Scientist: The target is an Enterovibrio protein containing an ABC-type transport auxiliary lipoprotein component domain. Its sequence is: MIMKRTLAGLGFTAALVVLSGCSAQTERKVSYYQFDIVAEDKIVTTPASKPQLIIENVDMYSGLNEPGMVQRVDSYRARAATWHQWAILPADMLESATANLLSQQLSGWLVLIEKDGDIPQSEPAEKASYAVRIFVERFNGGLNGDAEVVGSWSLYDADQQLVIKNTFNKSVPLEQNGYVGLTQSLQAAWVEVSEDIARYVQTH

The starting minibinder is: SEENQKKMEEAIALLIPKLISDIPSVLAKAEEASRSGSGLSPEELIEETKKALNRAIHQFSYDLEDVKSEYQ

Predicted complex (target, then binder):
């Protein structure tokens, strides 16, 4: 096209902005995010023994277990936010969230986190224990306005034998745009993962 | 500061052309699919178009929050 001179104005402005953006150390306005999953008030319940469910670990790919909240930008790439960070590293946050959720969902069970170094109370449960290990492959904003939570959980019995391994592939639409919406929908996805685990434990 | 406000406005101005190009592209693809008989029902076509538009909006929303945080 012969008449293309009107496009030059936008390009010129963009070039000036790039040249002026070199600030060595900006004041950091980092926003910190975490799940809104709270432990219920601890009620000292009966001394009756309960079966134990031990959360051994929540593990994830190292790029996900970083402070910056992650969003996918295309099929192969993801970006971690500089100014929007988890208040607790995701693996630790998910471990605590899993313990809290399963305690609520499995009221007849004593749910413990192994890495807390808990020596079983002096009165061990008579019931066989389960141990759960969780591995997270995706924990991010997806390409389609959703939160993606992908991975697997494995359940082991008291003899350390694998009982079951299930995969999860949760996609939860954001209810609002941005990092708050992402947090909300990642949490909702994790509630669903926790419910899947609880359902299996309750029926077996 | 007034300097940071100006930098933020300039960075936001760079995001707008990206969004402006994404939305018409999505709409053009929807129009072509409707015209060519893509095999999608009208309901399916509407849903696919809404998903594509939402994707563009969500990406813009993340970028906007990043810019606002960087220059505040």

Which site are we considering?

Colleague: A patch of strands and loops beside a helix. Every structure and binding verdict here comes from computation, not experiment.

Scientist: Each candidate is compared with the parent, the best design so far. Take R55H and E65D, in the binder's second helix, with no reliable starting pose to show contacts. Do we lose affinity?

Colleague: Yes, predicted affinity falls, so the parent stays. The pose remains uncertain, leaving no contacts to explain why.

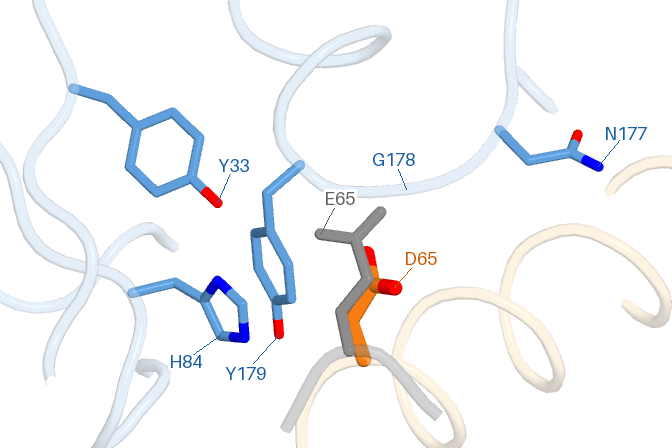
E65D near target H84 and Y179, with old side chains gray, new ones orange and target residues blue. Here and below, any dashes link polar atoms that lie close in one sampled model; the discussion ignores those that don't recur across predictions.

Scientist: What's the verdict on R55N with E70K, in that same unplaced helix?

Colleague: Favorable: stronger predicted binding, and a new parent. A credible pose appears, with N55 against target L143 and K70 against target W83. Lysine's long chain may suit that aromatic ring, though either swap could be responsible.

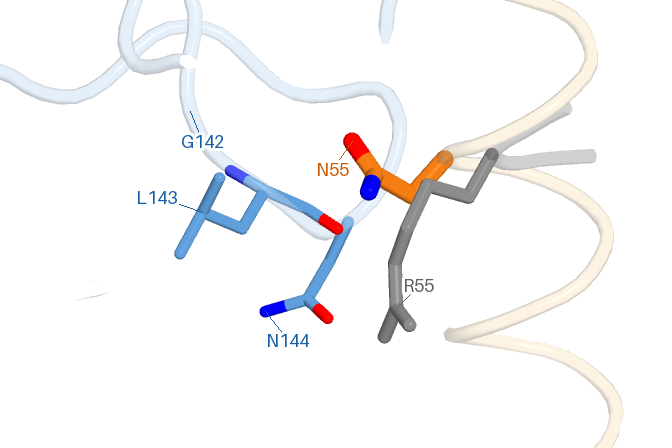
R55N beside target G142, L143 and N144.

Scientist: Y62 nestles among target Q71, G178, Y179 and L182, while S69 touches target W83 and hydrogen-bonds to H84. Would Y62S with S69A make the binder better?

Colleague: Probably not; it looks far worse, and we keep the parent. No convincing pose survives, plausibly because serine cannot fill the ring's space and alanine lacks the hydroxyl for that bond.

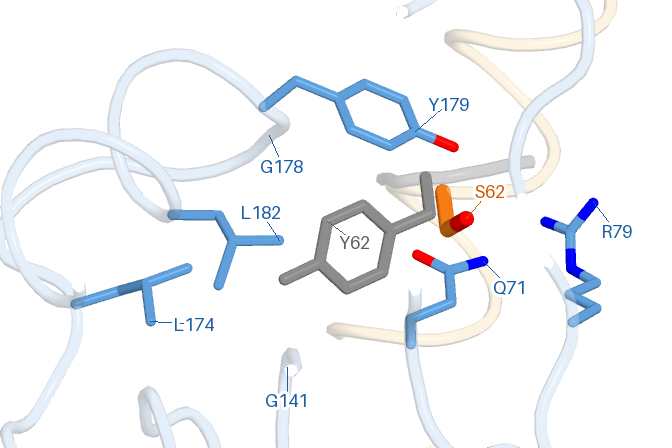
Y62S overlaid on the parent's pose, near target Q71, Y179 and L182.

Scientist: H58 lies against target G145, L174 and N177, hydrogen-bonding to the last. E65 contacts target G178 and Y179, bonding to the latter's backbone. Does H58F with E65Y make a better binder?

Colleague: No, a worse one in the prediction, so it is dropped. Its placement becomes uncertain. Two bulky rings may crowd the target's loop, and tyrosine cannot reproduce glutamate's carboxylate.

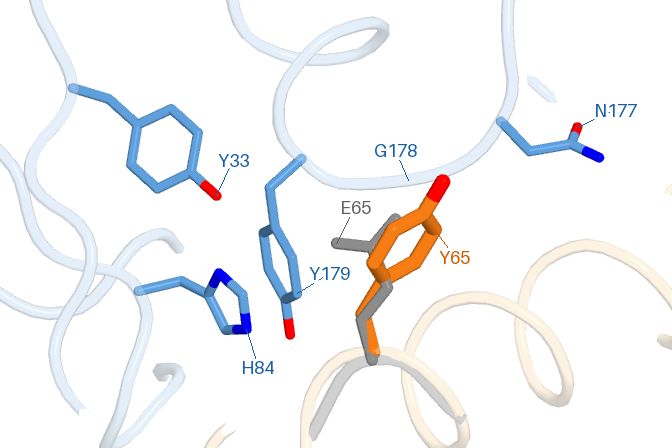
E65Y overlaid on the parent's pose, near target N177, G178 and Y179.

Scientist: Q59 hydrogen-bonds to target R72's backbone, and D63 forms a salt bridge with target R79. Would Q59D and D63Y, plus E65Q and K70R at the Y179 and W83 contacts, be a step backward?

Colleague: Yes, predicted binding worsens greatly, and the parent stands. There is no dependable pose. Neutralizing both acids may cost the salt bridge and weaken the backbone bond, although the other swaps could contribute.

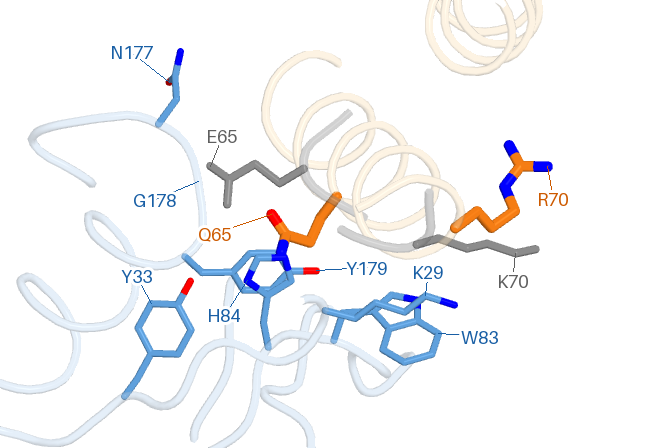
E65Q and K70R overlaid on the parent's pose, near target Y179 and W83.

Scientist: S61 rests on target N177, and the binder's terminal Q72 grazes target Q25 and R28. If we make S61H and Q72H, plus Y62L and D63Y at the L182 and R79 contacts, do we lose affinity?

Colleague: Yes, computed affinity falls steeply, so none carries forward. The binder no longer docks convincingly. Leucine is hydrophobic but may fit poorly where a flat ring sat, and the salt bridge's acid is gone too.

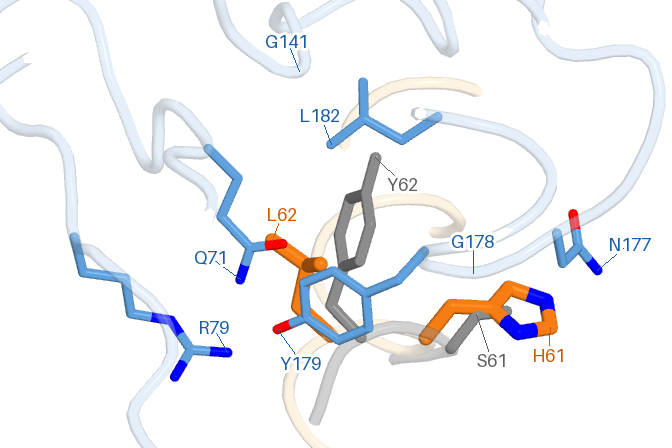
Y62L and S61H overlaid on the parent's pose, near target N177, Y179 and L182.

Scientist: N54 hydrogen-bonds to target N144's backbone. What's the verdict on N54Q, with Y62W, D63E and K70S at the L182, R79 and W83 contacts?

Colleague: Unfavorable: much weaker predicted binding, and the parent stays. No pose is trustworthy. Three swaps preserve chemical character but add size, so exact fit may matter, while serine shortens the reach toward W83.

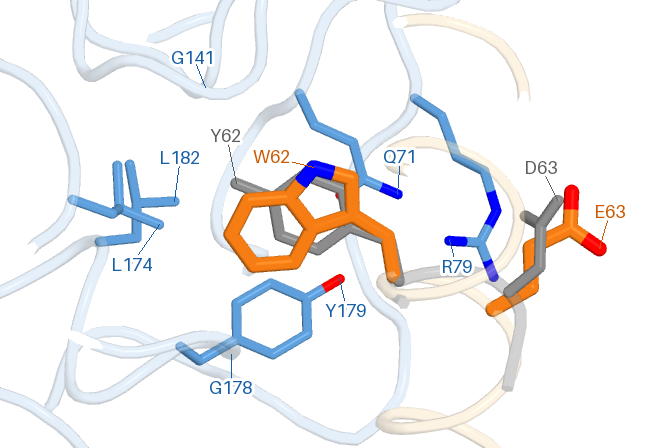
Y62W and D63E near target Q71, R79 and Y179.

Scientist: K51 leans on target N144, as K70 does on W83. Would K51L with K70Y make the binder better?

Colleague: Probably not; it looks far worse and is set aside. The docking is unresolved. Both swaps remove a flexible, positively charged side chain, which these contacts may prefer.

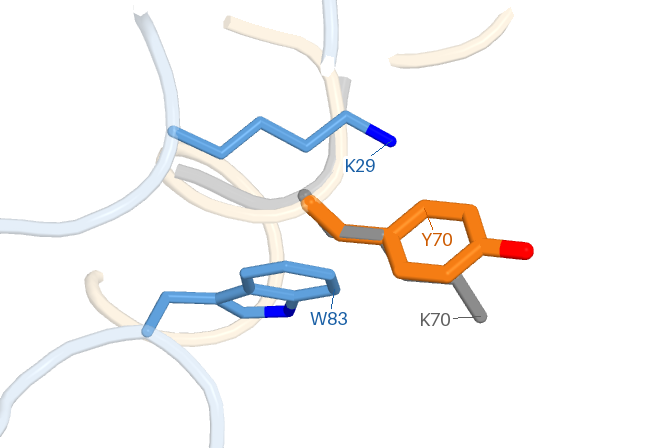
K70Y overlaid on the parent's pose, near target K29 and W83.

Scientist: H58 still meets target G145, L174 and N177, while V67, on the same helix, has no lasting target contact. Does H58S with V67A make a better binder?

Colleague: Yes, by prediction it does, and it becomes the parent. S58 only brushes G145 and N177, and A67 stays clear, so histidine's hydrogen bond looks dispensable. Less bulk might let the helix settle, or alanine might stabilize it.

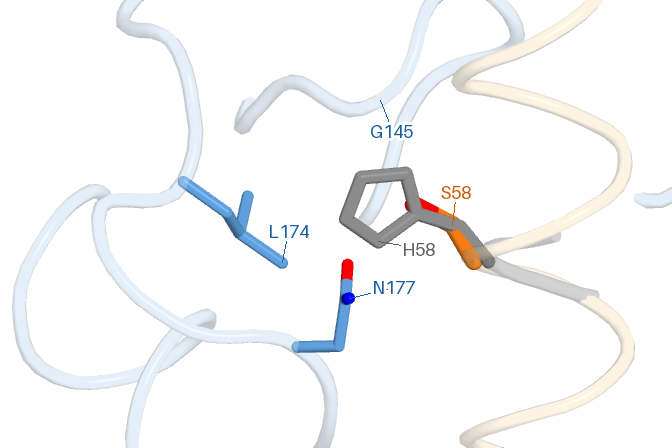
H58S beside target G145, L174 and N177.

Scientist: I16, in the binder's first helix, is off the interface, and binder Q72 now skims target K29. Would I16K with Q72S be a step backward?

Colleague: Yes, modelled binding worsens, so we retain the parent. K16 makes no regular contact, and S72 grazes target E27, R28 and K29. Such light contacts don't explain the decline.

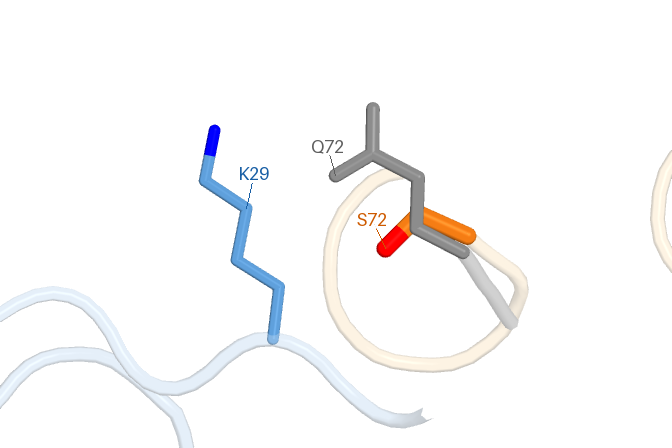
Q72S beside target K29.

Scientist: I57 just reaches target N177, and Y62 still sits among Q71, G178, Y179 and L182. If we make I57M and Y62K, do we lose affinity?

Colleague: Yes, expected affinity drops sharply, and the parent is unchanged. The pose becomes unreliable. Lysine probably replaces the ring's broad contact poorly and brings charge into a partly hydrophobic spot.

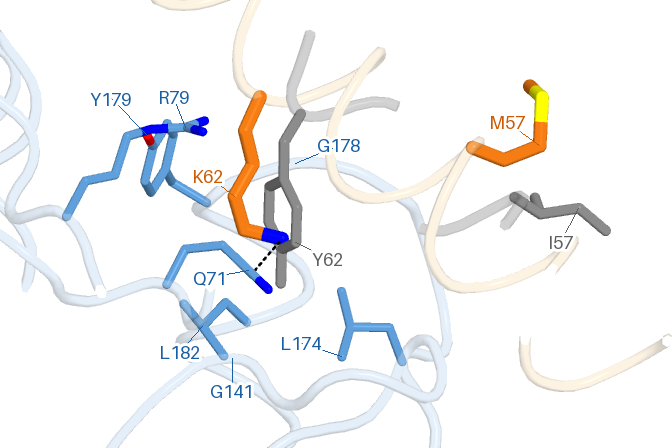
Y62K and I57M near target Q71, Y179 and L182.

Scientist: D63 pairs with target R79, and S69 bonds to target H84. What's the verdict on D63L with S69G?

Colleague: Unfavorable: far weaker computed binding, so both are discarded. No clear pose emerges. Neither new residue can make the old side-chain bond, and glycine may also loosen the helix.

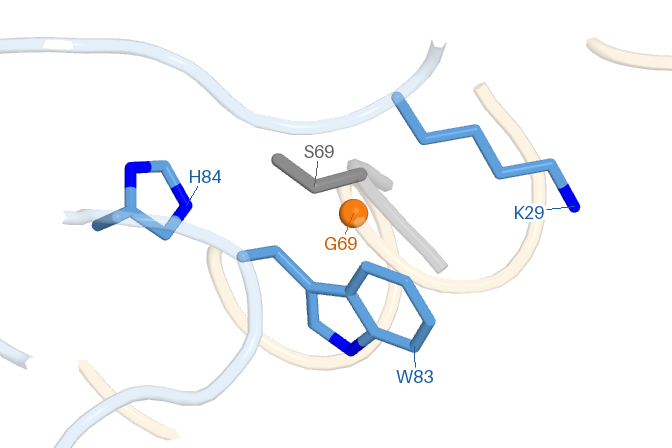
S69G overlaid on the parent's pose, near target W83 and H84.

Scientist: M8 and I46, one in each helix, have no persistent target contact. N55 touches target L143, and binder Q72 skims K29. Would M8R, I46A, N55F and Q72S make the binder better?

Colleague: Probably, yes, and this becomes the parent. F55 spreads across target V73, L143 and N144, S72 grazes R28 and K29, and R8 and A46 stay off the interface. Q59 loses its bond to target R72's backbone. A ring covering hydrophobic valine and leucine is the likeliest benefit, though it isn't isolated.

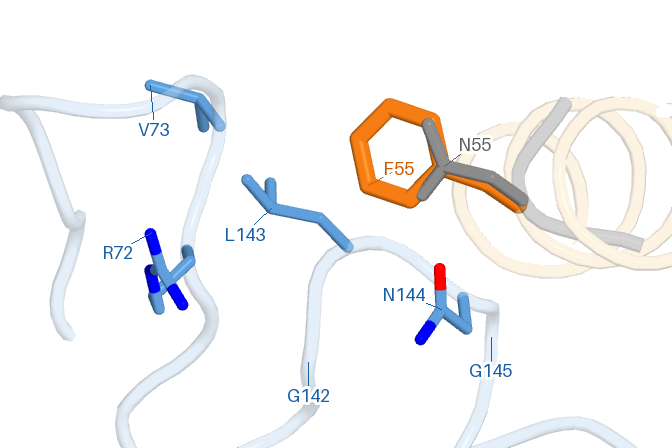
N55F beside target V73, L143 and N144.

Scientist: Q59 now hydrogen-bonds to target R79, D63's partner. E65 still holds target Y179's backbone, and S69 holds H84. Does Q59Y with D63S, E65P and S69K make a better binder?

Colleague: No, a much worse one by prediction, so the parent remains. It has no credible placement. Several polar links are disturbed at once, and proline probably distorts the helix.

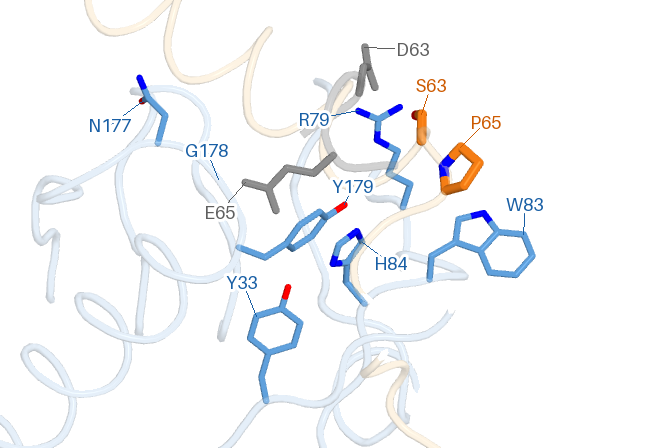
E65P and D63S overlaid on the parent's pose, near target Y179 and R79.

Scientist: Neither I16 nor P17, in the first helix, holds a target contact. Would I16K with P17A be a step backward?

Colleague: No, a predicted step forward, and both are kept. Neither new residue engages the target, so contacts don't explain it. Replacing proline may steady the helix. I16K, like Q72S, appears in both a losing and a winning candidate, so neither swap can be judged alone.

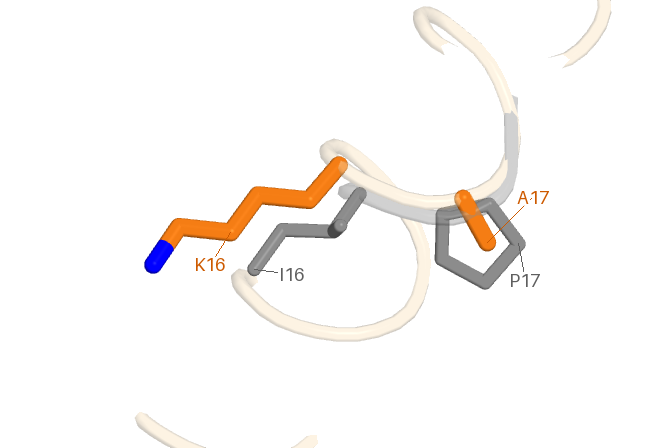
I16K and P17A, with no target residue close enough to draw.

Scientist: Which design is best overall?

Colleague: That last candidate, with a confidently modelled interface and far better predicted binding than the start: SEENQKKREEAIALLKAKLISDIPSVLAKAEEASRSGSGLSPEELAEETKKALNFAISQFSYDLEDAKSKYS

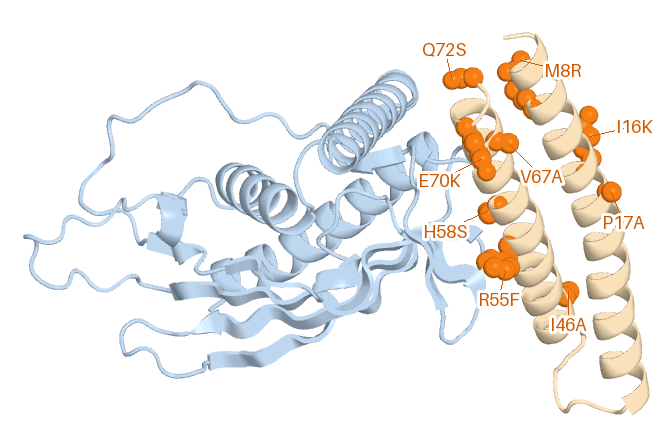
The final complex, with the target pale blue, the binder pale orange and changed side chains as orange spheres.

Scientist: So what does this target want?

Colleague: The predictions favor one helix carrying the interface, with phenylalanine at 55 over target V73 and L143, and tyrosine at 62 among target Q71, G178, Y179 and L182. Polar residues surround them: binder K51 and N54 at the target's N144 loop, S61 at N177, the acids E65 and D66 at Y179, S69 bonding to H84, and K70 against W83, its backbone bonding to K29.

They also favor a small side chain at 58 and aspartate at 63, although its salt bridge is not among the final contacts. Avoid replacing Y62, D63, E65, S69 or K70, or putting proline or glycine in the binding helix. Swaps always came in groups, so each single-position preference remains an inference.